Interviewer: How does a nanobody grip a site that is largely hydrophobic but also carries acidic side chains? That is the problem posed by this putative quinol monooxygenase from Acidocella sp., or possibly one domain of it.

The target sequence is: MAQSEQIHVFAILIAQPGKEQILRDALLAMIEPTKKEPGCISYMIHQDQKNPAAFYFFEIYKDQAATDFHMGSPYLAALVDEVGPILTAPPVIAQTKLIGGS

The starting nanobody is: QVQLVESGGGLVQAGGSLRLSCAASGSIASINVMGWYRQAPGKQRELVAAINTPGVIKYADSVKGRFTISRDNAKNTVYLQMNSLKPGDTAVYYCNLKQLYGWWADDYWGQGTQVTVSS

Predicted structure:
């Protein structure tokens, strides 16, 4: 696998007060359709230990085309509609290239 | 600027069928998501079905097996075949087109078409 082509995606979503479980459930429902994508290498969702309203994504796609496939999916579009009104702010999202590590 | 033109709503007996269509025109990105949402009185608007340009589909659980979404990319037209209709399907159905920019989208909506299912 040519790791120099991989796209690493980081995202942060923060639920409004009282919406933490709704957000959590909606985000977890993304795992099944995303893992079926031929170019999705990893799709991980994390909840902050100190702030249960904060959720963090770490996603790996084999290349830009695989990333674009996910970003244009109707299940992501549906998620955005569902959760947008219950977030405190627009999500922080970054598509990145790995530049170092072990 | 995108315009959406819907057709196909109406009154139908329970167990019957309807076919909705929605044609999009204007400045449409080559990769987009089209679909249908519905809103019954006193309820929140909910997704019914969506399909992107490559043909990936999402259905609401309440319509799986009864409704079929399809699209004609050359005409930028989406269709919703609604079979085995129930009174609970009564709602205004809105065509939607999304052009995604990361998690944010330009949303375009049709005027809505009433579907009424009588028992």
């Amino acid at each position: 696998m040519a790791q120099s082509e991989q796209i690493h995606v980081f995202a942060i979503l923060i639920a409004q007060p009282g919406k933490e479980q709704i957000l959590r459930d909606a985000l977890l429902a993304m795992i099944e359709p995303t893992k079926k994508e031929p170019g999705c290498i990893s799709y991980m969702i994390h909840q902050d230990q100190k702030n249960p309203a904060a959720f963090y994504f770490f996603e790996i796609y084999k290349d830009q085309a695989a990333t674009d496939f996910h970003m244009g999916s109707p299940y992501l579009a549906a998620l955005v509609d569902e959760v947008g009104p219950i977030l405190t702010a627009p999500p922080v999202i970054a598509q990145t290239k790995l530049i170092g590590g072990s | 600027q995108v315009q959406l033109v819907e057709s196909g709503g109406g009154l139908v007996q329970a167990g019957g069928s309807l076919r909705l269509s929605c044609a999009a025109s204007g400045s449409i990105a080559s990769i987009n998501v089209m679909g249908w949402y519905r809103q019954a009185p006193g309820k929140q608007r909910e997704l019914v079905a969506a399909i992107n340009t490559p043909g990936v589909i999402k259905y609401a659980d309440s319509v799986k097996g009864r409704f079929t979404i399809s699209r004609d990319n050359a005409k930028n037209t989406v269709y919703l075949q609604m079979n085995s209709l129930k009174p609970g399907d009564t709602a205004v159905y809105y065509c939607n087109l999304k052009q995604l920019y990361g998690w944010w989208a330009d949303d375009y909506w049709g005027q809505g078409t009433q579907v009424t299912v009588s028992s």

Designer: It has to cover the greasy surface while accommodating the charges. The site is mostly helical, from target D68 to D81, with L13 and I93 on strands and P91 in a loop. Numbering runs sequentially along each chain, without an antibody scheme. All structures and binding changes here are computed, with each variant judged by how a model rates its predicted interface, and none is measured.

Interviewer: What happens with the binder mutations S30R and W103L?

Designer: S30 in CDR1 has no stable contact, while W103 in CDR3 lies against a hydrophobic patch of target L13, L76, L79, V80, P91 and I93. The design is predicted to bind worse, so the start remains the baseline. The model cannot place it reliably, which leaves the cause open.

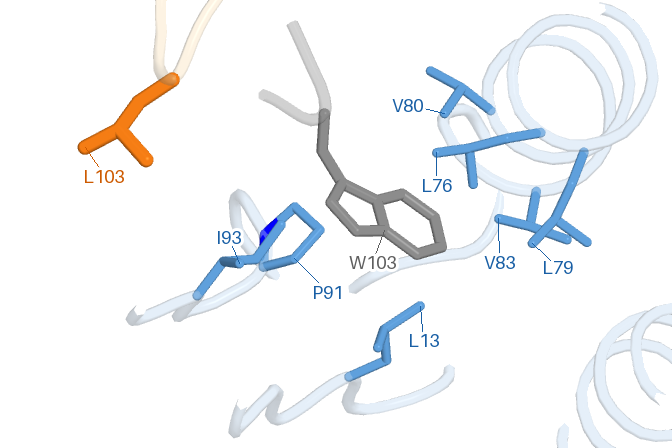
W103L laid onto the earlier pose near target L13, L76 and I93, with the old side chain gray, the new one orange and target residues blue. Throughout, dashed lines are the polar contacts of just the one model drawn; only those that persist from model to model count as bonds in the text.

Interviewer: What about T53I, I57T and K58Y in CDR2?

Designer: T53 has no lasting contact, I57 grazes target P74, and K58 rests on P74 and Y75. Predicted affinity is higher, and all three enter the baseline. Y58 keeps lysine's partners and adds target A78, which framework L47 now meets too, while I53 and T57 change no contacts. An aromatic ring may suit this uncharged surface better than lysine, though the mutations aren't separated.

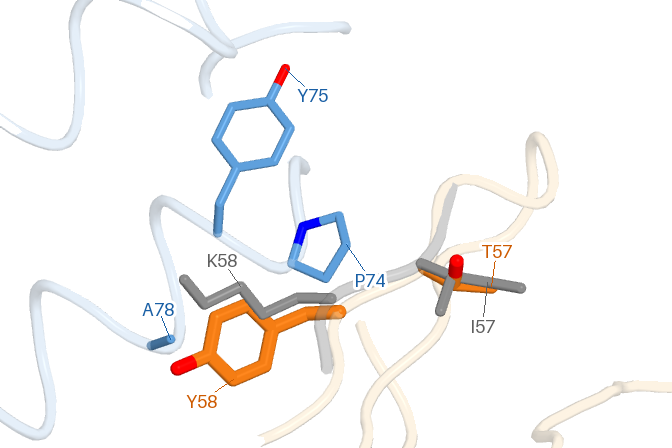
K58Y and I57T with target P74, Y75 and A78.

Interviewer: And I31F, A50S, L100E and G102S?

Designer: I31 leans on target D68 and L100 on G72, while A50 brushes P74 and G102 skims M71 and L76. This is a far poorer predicted binder, and it is dropped. No dependable pose emerges. Glutamate could be costly against a largely nonpolar surface, but any of the four might be responsible.

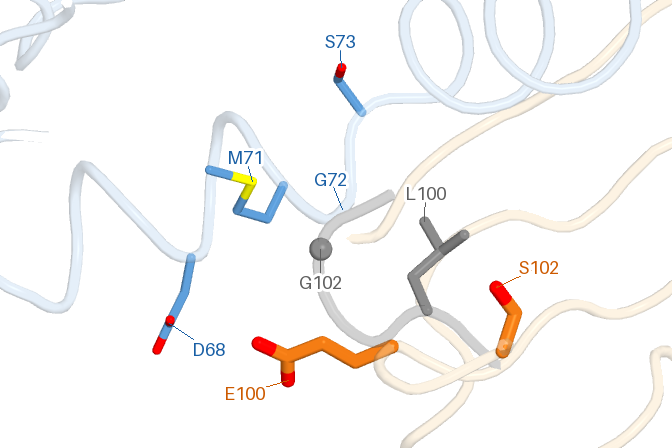
G102S and L100E laid onto the earlier pose near target D68, M71, G72 and S73.

Interviewer: Suppose S30R, N52S, W103L and W104V go in together?

Designer: S30 is still free, and N52 hydrogen-bonds to the backbone of target G72 and touches P74. W103 covers the hydrophobic patch, with W104 against target P90. Predicted affinity rises, making this the baseline.

R30 forms a salt bridge with target D68, and L103 nestles against L13, L76, P91 and I93. S52 and V104 make only glancing contact. Binder I31 gains target M71 and L100 gains A77, while L47 and Y58 lose A78 and Y58 also leaves Y75. S30R and W103L fare worse in the first design, so their value seems to depend on their company. Perhaps the smaller side chains let the loops settle differently.

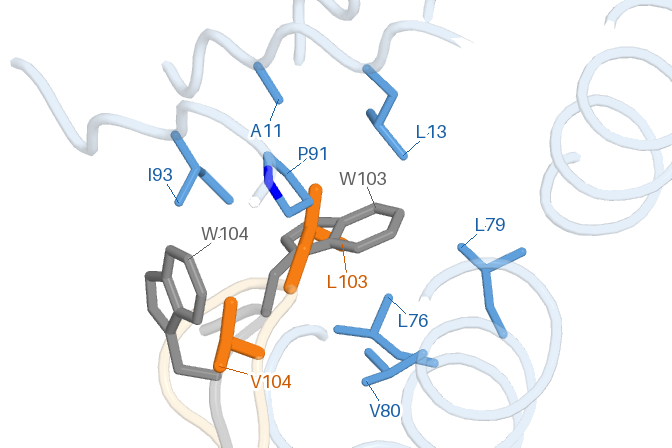
W103L and W104V with target L13, L76, V80, P91 and I93.

Interviewer: What does P54H do alone?

Designer: P54 in CDR2 sits against target F69. With histidine, the nanobody is predicted to bind much more weakly, so proline stays. The pose becomes uncertain. Proline offers a compact nonpolar ring and restrains the backbone, and histidine plausibly sacrifices both.

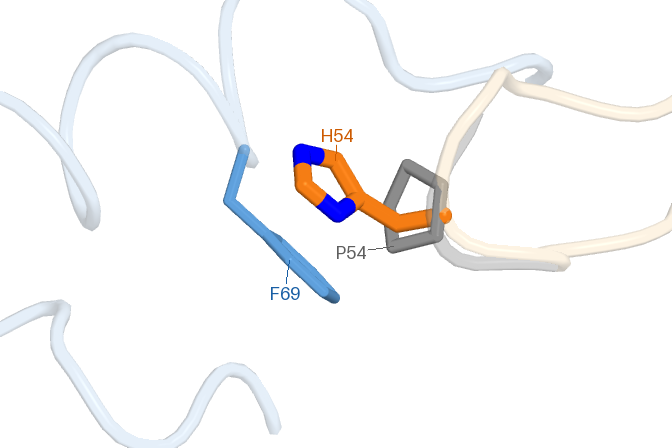
P54H laid onto the earlier pose beside target F69.

Interviewer: And V33L?

Designer: V33 in CDR1 fits against target P74 and A77. Predicted affinity falls sharply, and valine is kept. There is no trustworthy pose to inspect, but leucine is just as nonpolar, so I suspect its extra length crowds the helix.

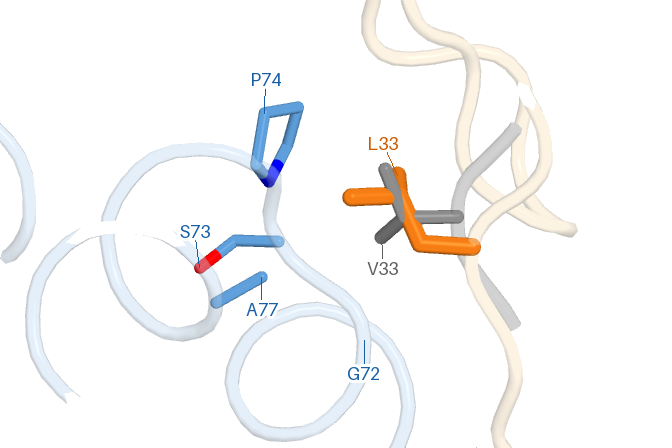
V33L with target G72, S73, P74 and A77.

Interviewer: How do I31M, V33I and L100F fare?

Designer: I31 contacts target D68 and M71, V33 contacts P74 and A77, and L100 contacts G72 and A77. The design is predicted to bind far worse and is set aside, with its placement unresolved. All three replacements are hydrophobic, which suggests that shape matters too. Target glycine and alanine let a binder come close, so added bulk may have nowhere to go.

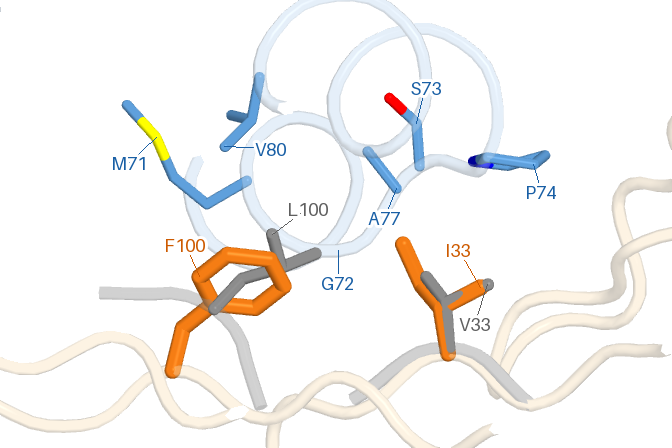
L100F and V33I laid onto the earlier pose near target G72, P74 and A77.

Interviewer: What comes of A29G?

Designer: A29 in CDR1 has no consistent contact with the target. The mutant is a better predicted binder and becomes the baseline. G29 makes no stable contact either, though S52 now settles on target P74 and Y58 eases off it. The contacts don't explain the gain. Glycine's backbone freedom might help position the neighboring R30 and I31.

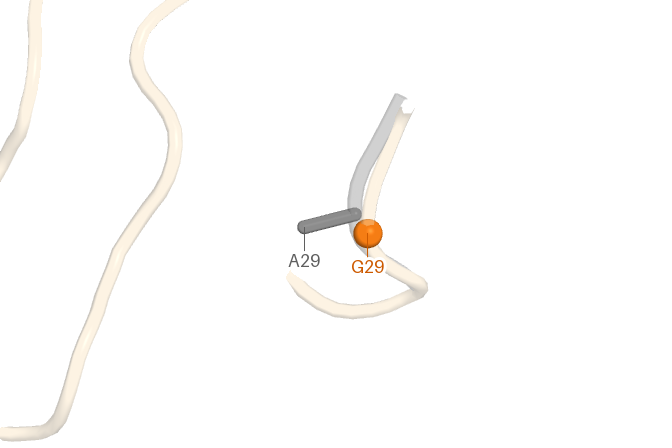
A29G, with no target residue close enough to be drawn.

Interviewer: What about K98F with D107R?

Designer: In CDR3, K98 touches target A77 and forms a salt bridge with D81, while D107 holds a like charge near that same aspartate. Predicted affinity is much lower, and neither is retained. The model finds no convincing arrangement. Phenylalanine cannot make the salt bridge, and arginine at 107 may be poorly placed to take over.

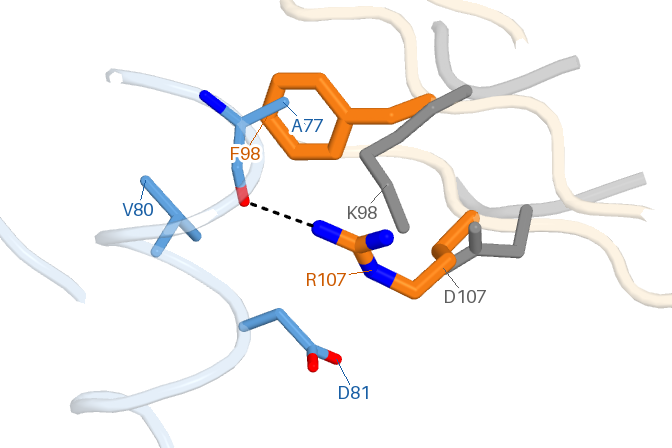
K98F and D107R with target A77, V80 and D81.

Interviewer: And the reversions R30S and S52N?

Designer: R30 pairs with target D68, and S52 rests on P74. The nanobody is predicted to bind far more weakly, so the baseline stands. N52 recovers its hydrogen bond to the target's G72 backbone and Y58 returns to P74, but the salt bridge disappears and I31 loses M71. The hydrogen bond apparently cannot make up for a looser CDR1.

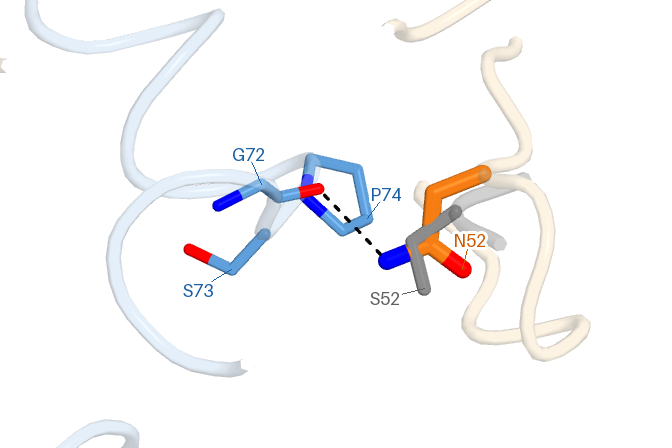
S52N with target G72, S73 and P74.

Interviewer: What happens with S52A and G102R?

Designer: S52 lies on target P74, and G102 lightly touches M71, L76, V80 and I93. Predicted affinity falls steeply, and the pair is discarded. No reliable pose results. Pushing a long, charged arginine into nonpolar surroundings seems the likelier problem, although losing serine's hydroxyl could matter.

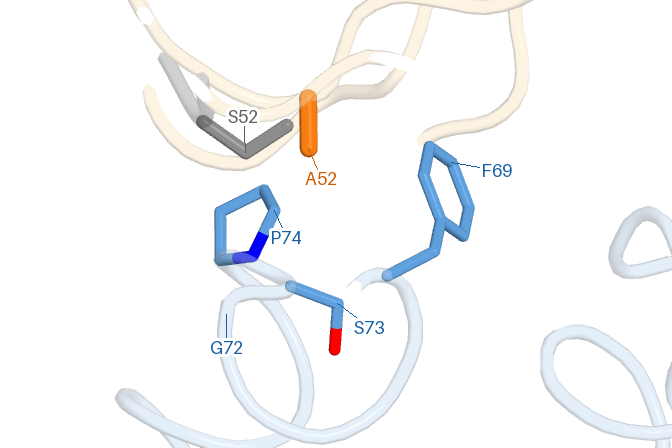
S52A with target F69, G72, S73 and P74.

Interviewer: How about R30K and L100R?

Designer: R30 bridges to target D68, and L100 sits over G72 and A77. The result is a much poorer predicted binder, so both original residues stay. The pose shifts: K30 finds no steady partner, and R100 only grazes target M71. V56 picks up Y75, but S52 loses P74 and L103 loses L13 and L76. Arginine at 100 may be dislodging CDR3, so this doesn't show that lysine alone would fail at 30.

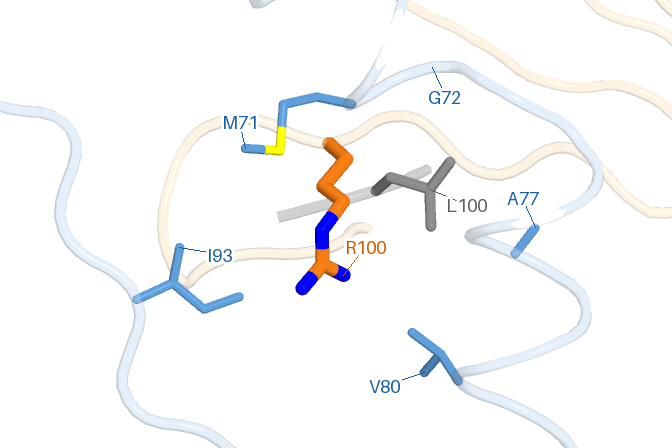
L100R with target M71, G72, A77, V80 and I93.

Interviewer: What if R30S, I31N, S52N and L103W are combined?

Designer: R30 and I31 hold target D68, with I31 also on M71. S52 meets P74, and L103 occupies the hydrophobic patch. This design is predicted to bind much worse and isn't carried forward. N52 regains its backbone hydrogen bond, but the salt bridge goes and N31 merely brushes target G72. W103 reaches V80 yet misses L13, while P54 loses F69 and L100 loses A77. R30S and S52N already do badly together, so tryptophan can't be singled out.

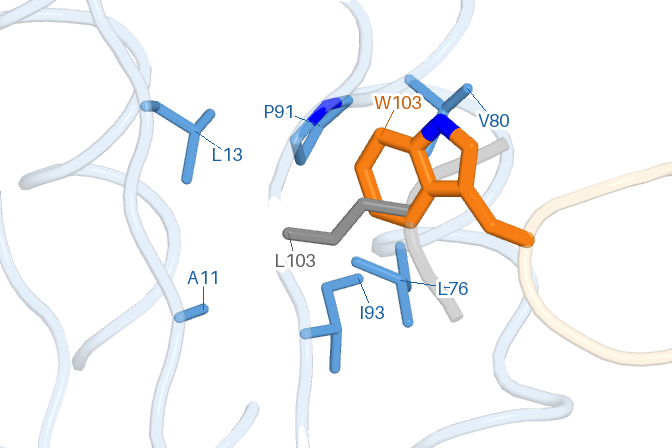
L103W with target L13, L76, V80, P91 and I93.

Interviewer: And R30S and S52N with L103F?

Designer: Again R30 starts on target D68, S52 on P74, and L103 on L13, L76, P91 and I93. Predicted affinity is far lower, leaving the baseline unchanged. F103 keeps leucine's partners and extends to target A11, F57 and L79, and framework Y37 and L47 add packing. Yet the salt bridge and I31's contact with M71 are gone. Broader hydrophobic contact does not appear to offset those two reversions.

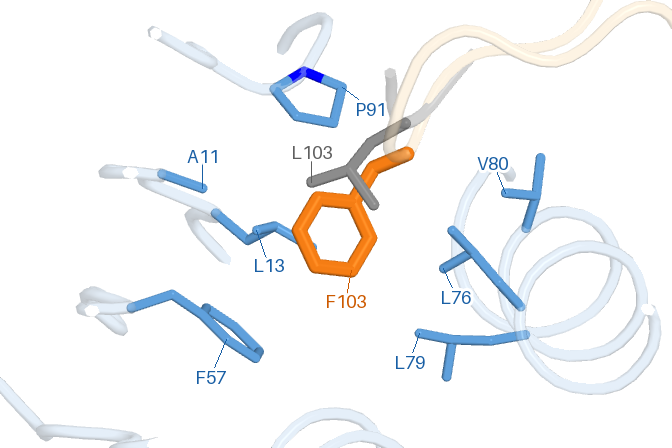
L103F with target A11, L13, F57, L76 and L79.

Interviewer: What do Y58M and D107N do?

Designer: Y58 now only skims target P74, and D107 still sits near the negative D81. The design is predicted to bind more tightly and takes over as the baseline. M58 lies against target P74 and A78, neutral N107 lightly touches D81, and S52 loosens from P74. Flexible methionine may follow the helix better, and the amide probably relieves repulsion. Either or both could account for the gain.

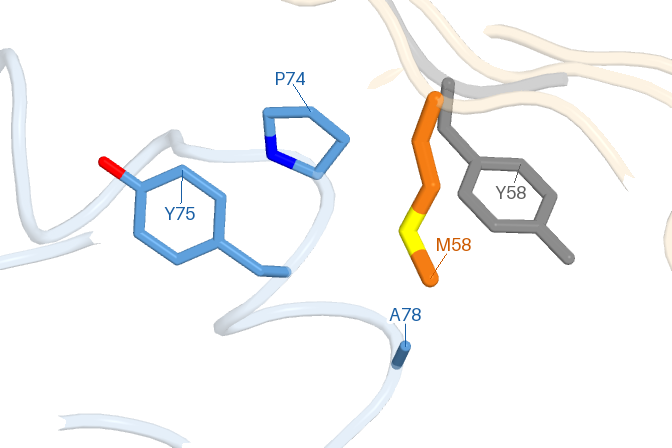
Y58M with target P74, Y75 and A78.

Interviewer: What about S52L and V56S?

Designer: S52 brushes target G72, S73 and P74, while V56 nestles against F69 and P74. Predicted affinity drops a long way, and both mutations are rejected. The pose is too uncertain to read. Leucine may crowd the target's backbone, and serine would give up valine's nonpolar cover.

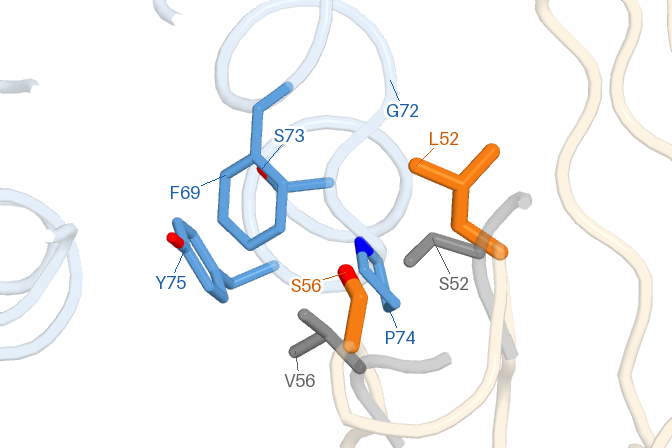
V56S and S52L with target F69, G72, S73, P74 and Y75.

Interviewer: And R30Q, S52Q, V56M and M58V?

Designer: R30 pairs with target D68, S52 lies lightly by G72 to P74, V56 covers F69 and P74, and M58 covers P74 and A78. The variant is predicted to bind much more weakly, so the baseline holds. Q52 hydrogen-bonds to the backbone of target F69 and G72, and M56 and V58 both reach Y75. However, Q30 has no stable partner, P54 loses F69, and position 58 loses A78. Once more, new hydrogen bonds seem not to repay the lost salt bridge and packing.

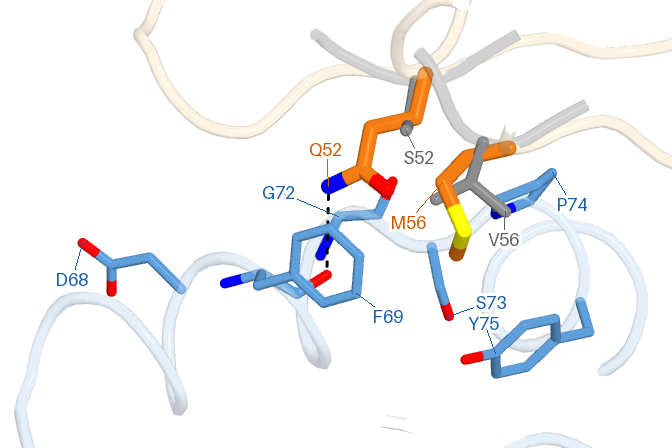
V56M and S52Q with target F69, G72, P74 and Y75.

Interviewer: What does L100V do by itself?

Designer: L100 lies against target G72 and A77. Valine makes this a far poorer predicted binder, and leucine stays. V100 only grazes target M71, and L103 loses L13. Leucine's reach and shape probably help seat CDR3, which fits the poor predictions for designs carrying glutamate, phenylalanine or arginine here.

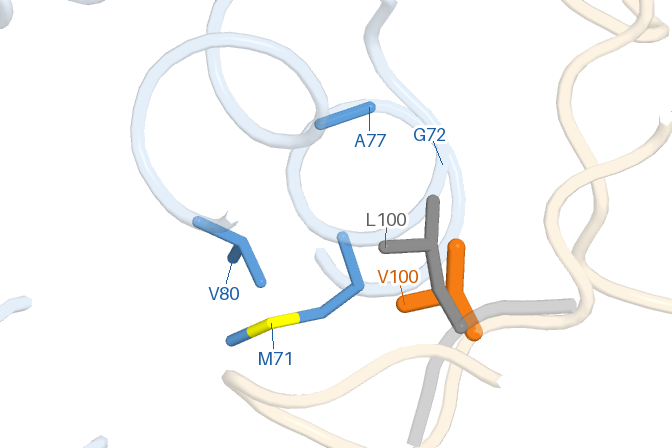
L100V with target M71, G72, A77 and V80.

Interviewer: Which design comes out best overall?

Designer: The baseline reached with Y58M and D107N. Relative to the start it carries A29G, S30R, N52S, T53I, I57T, K58M, W103L, W104V and D107N. It is predicted to bind far better, and the model is confident in its interface.

Its sequence is: QVQLVESGGGLVQAGGSLRLSCAASGSIGRINVMGWYRQAPGKQRELVAAISIPGVTMYADSVKGRFTISRDNAKNTVYLQMNSLKPGDTAVYYCNLKQLYGLVADNYWGQGTQVTVSS

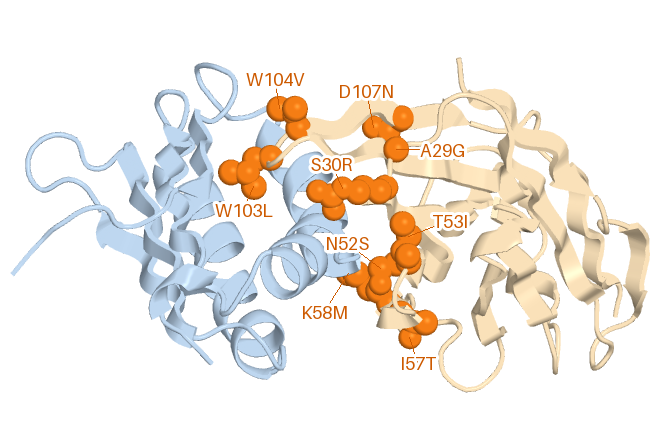
The final complex, with the target pale blue, the binder pale orange and side chains that differ from the start as orange spheres.

Interviewer: So what does this target want from a binder?

Designer: The predictions favor closely fitted nonpolar side chains, with positive partners for the target's aspartates. Binder R30 pairs with target D68, and K98 pairs with D81, supported by a hydrogen bond from Y37. Between them, binder I31 covers target M71, V33 meets P74 and A77, P54 and V56 cover F69, and M58 meets P74 and A78. Binder L100 lies over target G72 and A77, and L103 fills the patch around L13, L76, P91 and I93.

They also favor glycine at binder position 29 and, less certainly, serine at 52, glycine at 102 and a neutral residue at 107. The clearest things to avoid, each shown by a single mutation, are lengthening V33, shortening L100 and replacing P54 with histidine. Combined mutations also argue against charge at 100 or 102, and against giving up either salt bridge for extra contacts elsewhere.